Client: The target is estradiol 17-beta-dehydrogenase 2-like, from snakes: MAKPMDFCVFSVLVTGSNRGIGLGLVKRFLELRYPPEWVFATTLDLEGEENQELKELVCKYPNLVVLQLDVTKLESIQAALKEVQKCVGEGGLTILINNAGTWAFNDLQTENAKDMMRVYSVNVIGTLQMSQAFLPLLKKAARRSPCQGLSSSKAAIINISSNGGSIELVAYWDQNKIIGYRCAKAALNMLTKCQSLEYPANGIMSIAIHPGSVETAGNPN
The starting minibinder is: MKYRKVEIEVVAENVNEDHFDLLVNIIMLILETKYEGKEFEIDIEAYEDENGFLDVSVKVYIKD

Here is the predicted structure of the unmutated complex.
Amino acid sequence: MAKPMDFCVFSVLVTGSNRGIGLGLVKRFLELRYPPEWVFATTLDLEGEENQELKELVCKYPNLVVLQLDVTKLESIQAALKEVQKCVGEGGLTILINNAGTWAFNDLQTENAKDMMRVYSVNVIGTLQMSQAFLPLLKKAARRSPCQGLSSSKAAIINISSNGGSIELVAYWDQNKIIGYRCAKAALNMLTKCQSLEYPANGIMSIAIHPGSVETAGNPN
Amino acid sequence: MKYRKVEIEVVAENVNEDHFDLLVNIIMLILETKYEGKEFEIDIEAYEDENGFLDVSVKVYIKD
Repeated sequence: MAKPMDFCVFSVLVTGSNRGIGLGLVKRFLELRYPPEWVFATTLDLEGEENQELKELVCKYPNLVVLQLDVTKLESIQAALKEVQKCVGEGGLTILINNAGTWAFNDLQTENAKDMMRVYSVNVIGTLQMSQAFLPLLKKAARRSPCQGLSSSKAAIINISSNGGSIELVAYWDQNKIIGYRCAKAALNMLTKCQSLEYPANGIMSIAIHPGSVETAGNPN
Repeated sequence: MKYRKVEIEVVAENVNEDHFDLLVNIIMLILETKYEGKEFEIDIEAYEDENGFLDVSVKVYIKD
């Protein structure tokens, strides 16, 4: 059960948020005691039937905006960026949550180049491209003065990753092999490390969070 | 004591000390989403890394 929060965030974007953890995060932001002025949720296809819950939330929460976004397509990212810029203006984007991800259920015998490229493209390349495209808006948000008695006005990139990609731990090996996913999440952890060394100069925190998942069949997010 | 059935570790790397409260809030949102309808307890530990950033380990104990 969550405590009341003094969590003050101007704007948040969550990729891969028409279902799963991403949708849950969107709902939790909307339900905060002090919700963000702007909450951006994303879906691959605005007309998809998997968006029923997002459609219902839009009717209830005027601060929710649903974007079409494929993190593997630069044109899709740029279109989403323009929509976000129209909304947030000089307020910027306070939190970017890179949650979009996928996997293939493969062990060392069944893993293949096609599945590895697909998994890497979404989990790693998509995260990089989103971070690059939204960096100017994150910088704008990072420059805002904090409100008295409220959370910091600094900005954050949050990459949803996995301890299954930890080279030290190789978590859950006995449960699921998922070779390409592990390789992609290891790369994502390294990408996040690189961001964490560079972006603090801009007031932007970059962290990887493994949500402590027991892996299930299908999409991990 | 009611025994905890599941221990789950949430890890956050490269945390700046100035952003610790933001991190904790985000972790709680994730846990509330993932374990909706379940009681859980957390134990937070932070260790400074070689570059002066914090590595944060959150142990989550789910009660069934």

Consultant: Every structure and outcome here is a computed prediction, with nothing measured.

Client: What does M28→H do in the binder's helix?

Consultant: Predicted binding is about the same, so the starting design remains the incumbent. M28 has no steady partner, and histidine only grazes target A2. This position seems to contribute little with either side chain.

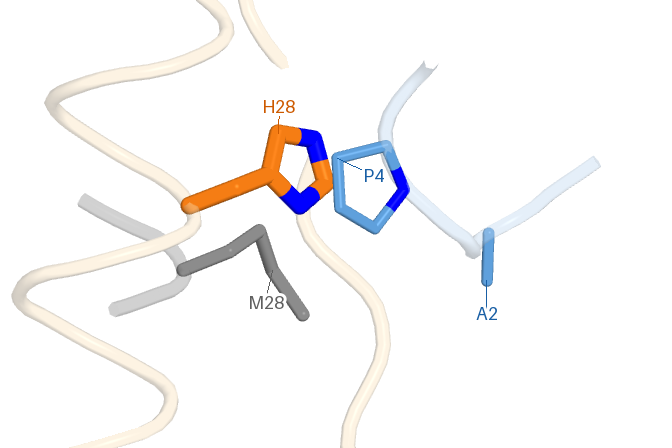
M28→H near target A2 and P4, with the old side chain gray, the new one orange and target residues blue. In every panel, a dashed line is a polar contact in that particular model; the text counts only contacts that most of the models share.

Client: What about E36→M in a loop, with F53→W on a strand?

Consultant: That candidate ranks worse and is dropped. Uncharged methionine cannot keep E36's salt bridge to target R28, and the bulkier tryptophan loses F53's contact with target P200. Either loss could be responsible.

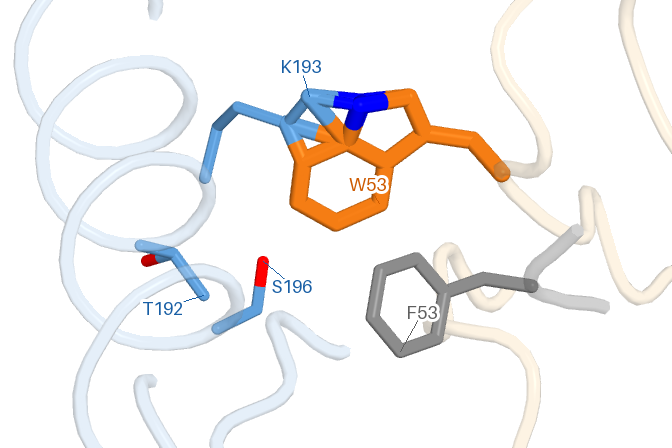
F53→W near target T192, K193 and S196, with the old binder laid onto the new pose.

Client: And D18→N in the helix, with F53→Y?

Consultant: The ranking is essentially unchanged, and the incumbent stays. Neutral asparagine gives up the salt bridge to target K154, and tyrosine leaves target P200. New contacts, including binder Y35's hydrogen bond to the backbone of target P211, may compensate, or the lost ones may matter little.

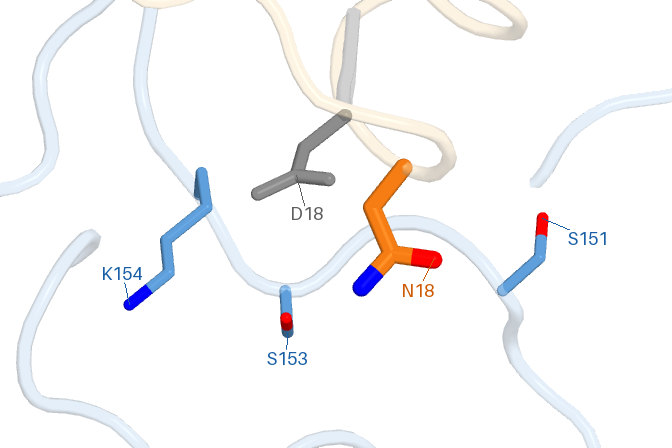
D18→N beside target S151, S153 and K154.

Client: How does E7→D in a loop fare, with I42→V on a strand?

Consultant: It brings a predicted gain and becomes the incumbent. Neither old residue has a steady target contact. The shorter D7 hydrogen-bonds through its backbone to target N163, while V42 just brushes target M1. Binder V11 also settles against target N189 and A208, though E36 loses its salt bridge. A better-seated loop and strand may explain the gain, but neither swap is isolated.

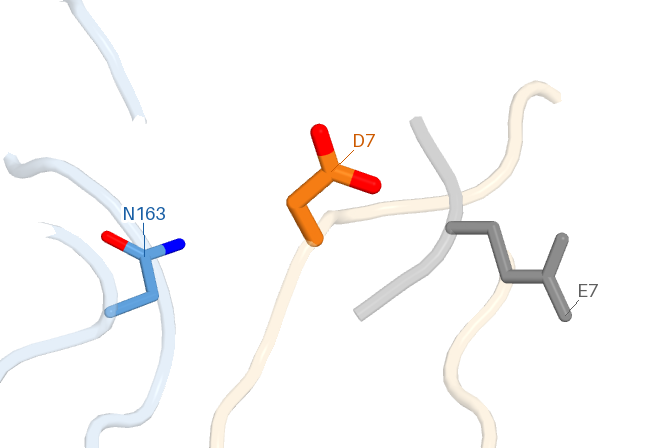
E7→D beside target N163, with the old binder laid onto the new pose.

Client: From there, what about L23→E in the helix and E36→Y?

Consultant: Predicted binding is far weaker, so both are discarded. L23 rests on target M205, and glutamate puts a charge against that residue and target I207, a nonpolar surface where shedding water is probably costly. Y36 does lie against target R28, but the pose shifts and D7's bond to target N163 disappears.

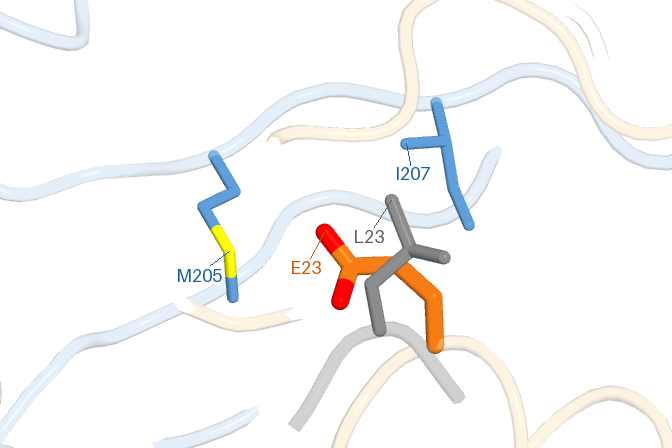
L23→E beside target M205 and I207.

Client: Suppose the helix takes L23→F and T33→D.

Consultant: The predicted effect is strongly negative, and the incumbent stands. Phenylalanine stays nonpolar and reaches target M205 and I207, though it may be too bulky. T33 nestles against target G24 and L25. Aspartate contacts G24 and R28 and hydrogen-bonds to L25's backbone, but brings a charge to a largely nonpolar patch. The added contacts alone don't explain the loss.

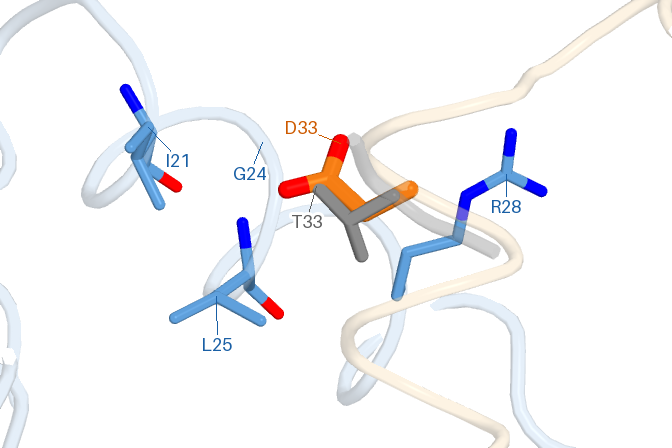
T33→D among target I21, G24, L25 and R28.

Client: What if D18→N is paired with I27→M, also in the helix?

Consultant: The pair is expected to hurt and is not kept. Position 18 is only loosely engaged before and after. I27 sits against target I209, which the longer, more flexible methionine scarcely reaches. Binder D7 and E9 also lose their hydrogen bonds to target N163 and S166.

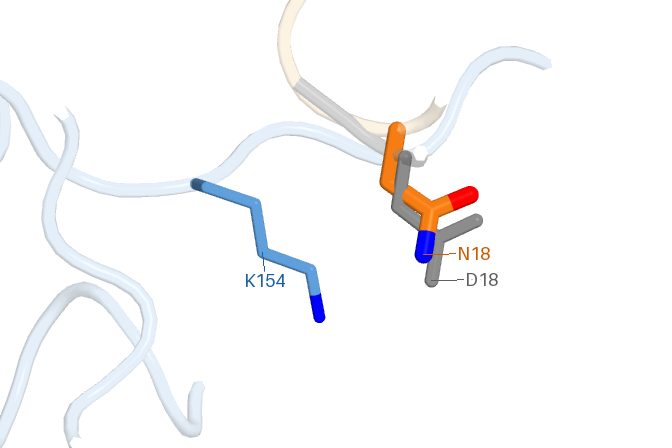
D18→N near target K154.

Client: And I27→M alone?

Consultant: It ranks far worse, so I27 stays. Here methionine does lie against target I209, but binder T33 loses target L25, and K34 loses target I21 and G212. Branched isoleucine may seat the helix better. This swap is enough for a loss by itself, though the contacts don't show why it is milder alongside D18→N.

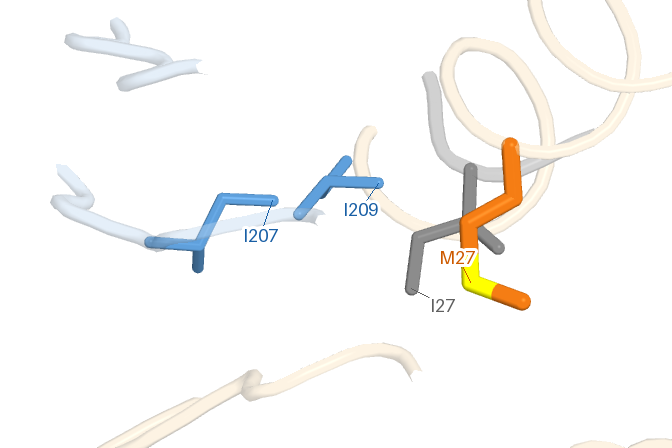
I27→M beside target I207 and I209.

Client: What happens with N25→Q and I27→V, both in the helix?

Consultant: There is a predicted loss, and neither carries forward. Glutamine keeps N25's contact with target F7. Valine is branched like isoleucine but a carbon smaller, and only skims target I207 and I209. That looser fit is a plausible cause, although Q25 could contribute.

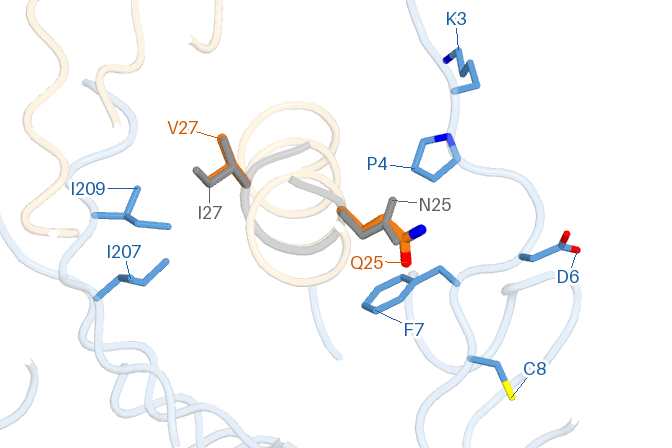
N25→Q and I27→V, with target residues including F7, I207 and I209.

Client: Further along the helix, what about L31→M and K34→I?

Consultant: The candidate ranks worse and is set aside. Methionine gives up L31's contact with target P211. K34 stretches across target I21, P211, S213 and V214 and hydrogen-bonds to G212's backbone. Isoleucine retains only P211 and V214, having neither lysine's reach nor its amine. Both swaps appear to loosen the hold on this target loop.

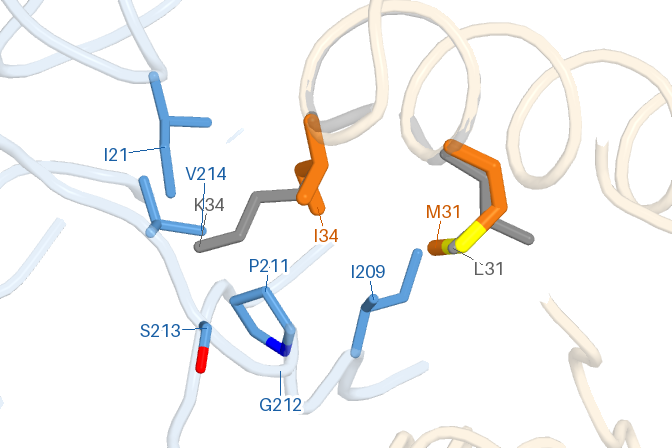
K34→I and L31→M near target I21, I209 and P211 through V214.

Client: And I26→L with L29→T, mid-helix?

Consultant: Predicted binding is much weaker, leaving the incumbent in place. I26 lies against target I95 and I158, and leucine trades I95 for F29. L29 spans target F7, R28, F29 and L32, whereas the small, polar threonine meets only L25 and R28. The pose shifts too. Underfilling this hydrophobic patch is a likely cause, though the swaps can't be separated.

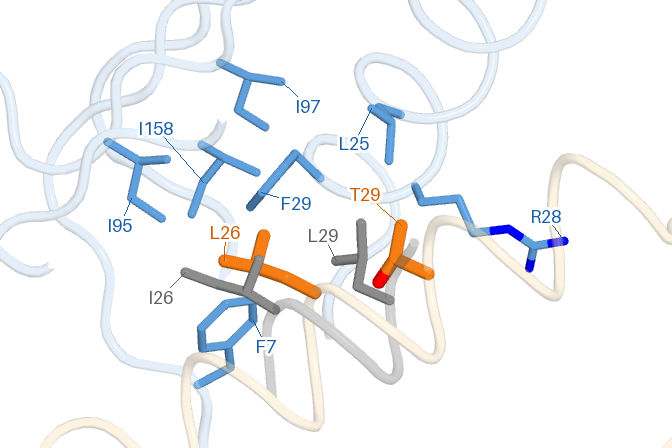
I26→L and L29→T, with target residues including F7, L25, R28, F29, I95 and I158.

Client: How about E9→L on a strand, together with T33→D?

Consultant: That gives a large predicted loss and is dropped. E9 touches target N163, hydrogen-bonds to S166 and pairs backbones with H210. Leucine, which has no polar side-chain group, keeps just a glancing contact with H210. D33 holds target G24 but loses L25. Both candidates containing D33 fare badly, which makes it suspect without isolating it.

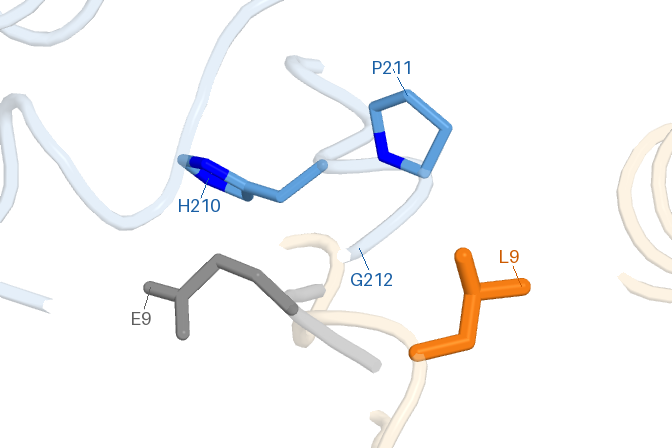
E9→L near target H210, P211 and G212, with the old binder laid onto the new pose.

Client: What do I8→L in the loop and L31→A in the helix do?

Consultant: Their predicted effect is negative, so the incumbent holds. L8 keeps target P211 and adds I209, but alanine is too short to preserve L31's contact with P211. The neighboring hydrogen bonds rearrange as well, with binder E9 moving from target S166 to N163. Either lost packing or the altered loop could be responsible.

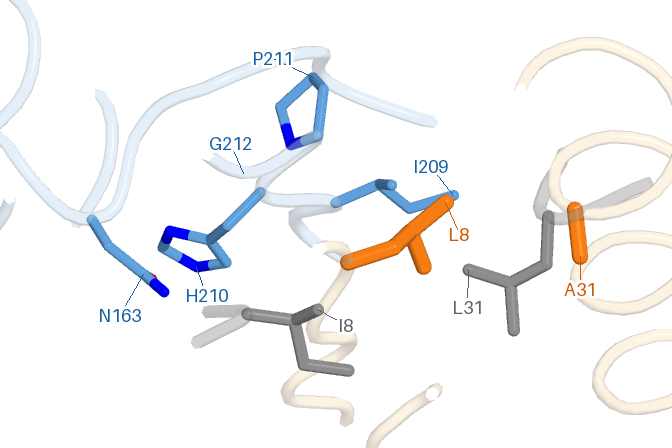
I8→L and L31→A near target N163 and I209 through G212.

Client: What about E13→Y, in a binder loop?

Consultant: It ranks worse, and E13 is retained. Glutamate lies along target K193 and forms a salt bridge with it. Tyrosine keeps the packing but lacks the charge. Since this is a single swap, it suggests that the charge pairing matters.

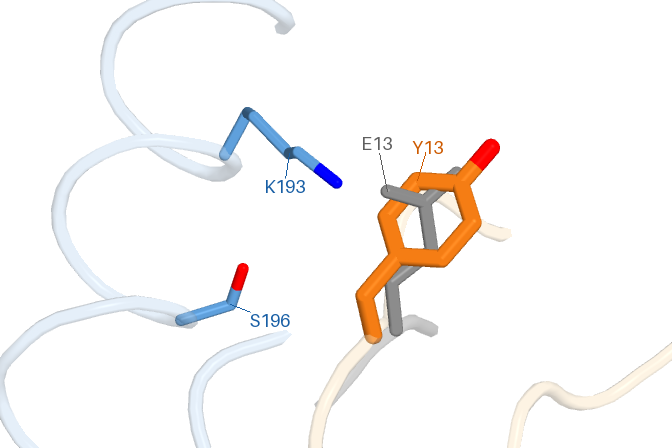
E13→Y beside target K193 and S196.

Client: And the strand swaps E9→T and N14→Q?

Consultant: Together they are expected to hurt, and neither is adopted. T9 keeps the backbone pairing with target H210, but its shorter side chain hydrogen-bonds to N163 instead of S166. The longer Q14 abandons N14's hydrogen bond to target S196 and lies against L197 and P200. Length may matter at these positions as well as polarity.

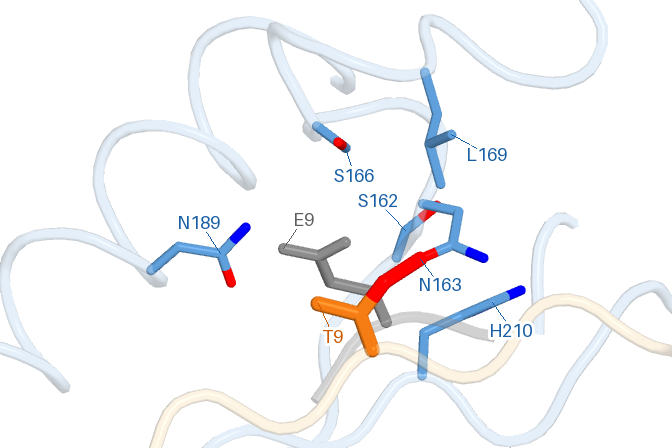
E9→T among target S162, N163, S166, L169, N189 and H210.

Client: What comes of V11→I and N16→P, also on strands?

Consultant: Predicted binding is stronger, and this candidate takes over as the incumbent. I11 preserves valine's packing on target N189 and A208 and its backbone pairing with A208, though it loses T192. Both side chains are beta-branched, which suits a strand. N16 has no steady partner, while proline rests against target P200. That new nonpolar contact may contribute, but the credit can't be divided. Binder I27, meanwhile, loses target I209.

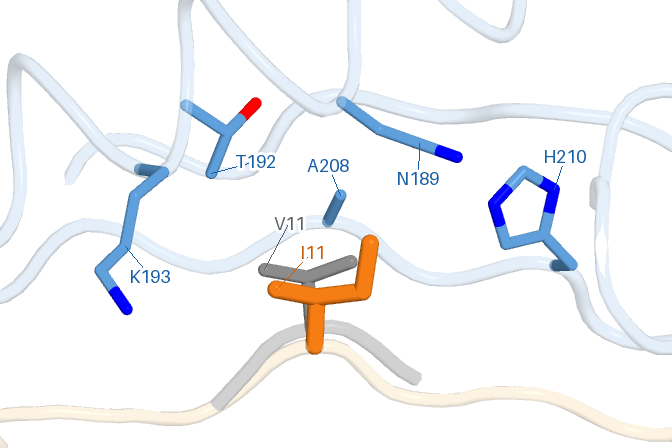
V11→I among target N189, T192, K193, A208 and H210.

Client: With those in place, what does I8→V do?

Consultant: It ranks better and becomes the incumbent. Valine sits against target P211 just as isoleucine does, so the difference shows up next door. Binder D7 gains packing on target Y172 and a hydrogen bond to H210, while E9 gains packing on target N163 and loses its bond to S166. The smaller side chain may let the loop settle more closely.

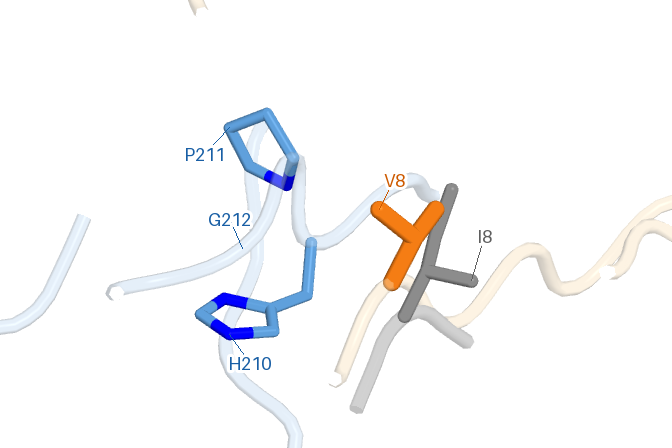
I8→V beside target H210, P211 and G212.

Client: What about H19→N in the helix, with A46→P on a strand?

Consultant: The result is a predicted loss, and both are left out. H19 lies against target K154, G203 and M205 and hydrogen-bonds to the backbones of A155 and G203. The smaller asparagine keeps only the K154 and M205 packing, and binder D7 also loses bonds to target H210 and S213. Position 46 has no steady contact either way, but proline could distort its strand, so both swaps are suspects.

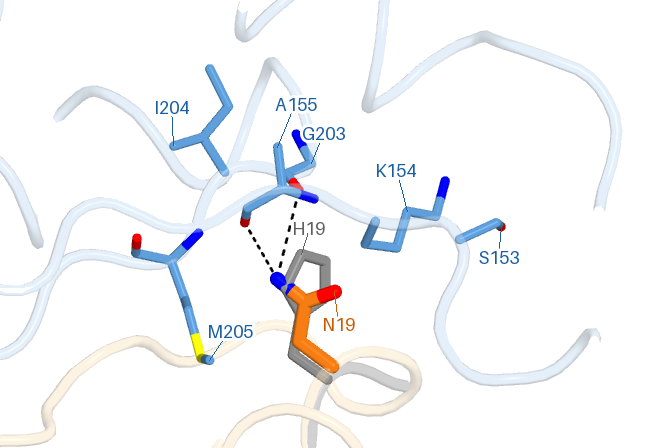
H19→N near target S153 through A155 and G203 through M205.

Client: Which design ranks best overall?

Consultant: The one carrying E7→D, I8→V, V11→I, N16→P and I42→V. It ranks far better than the start, and its predicted interface is confident.
Its sequence is: MKYRKVDVEVIAENVPEDHFDLLVNIIMLILETKYEGKEFEVDIEAYEDENGFLDVSVKVYIKD

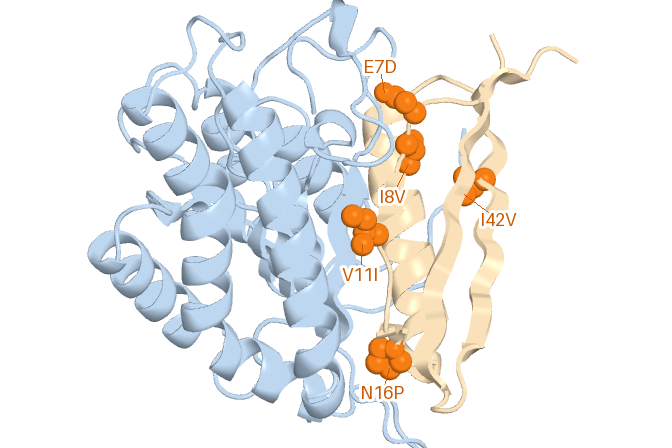
The final complex, with the target pale blue, the binder pale orange and side chains that differ from the start as orange spheres.

Client: So what does this target want from a binder?

Consultant: The predictions favor a strand that pairs backbones with target A208 and H210, through binder I11 and E9. Leading into it, they favor a short acidic D7, hydrogen-bonding to target Y172, H210 and S213, and a compact V8 against P211. Beyond it, E13 supplies a negative charge for target K193, N14 a short amide for S196, and P16 a nonpolar ring for P200.

Alongside, they favor a helix presenting L22, L23, I26, L29 and I30 to the hydrophobic surface that includes target F7, L25, I158, M205, I207 and I209. T33 fits against target G24, while H19 and K34 reach target backbone groups at either end.

The clearest things to avoid, each shown by a single swap, are methionine at binder position 27 and tyrosine at 13. Paired swaps also caution against negative charge at 23 or 33, smaller side chains at 19, 27, 29 or 31, and nonpolar replacements at 9 or 34. The modelled fit of each side chain appears to matter more than simply adding contacts.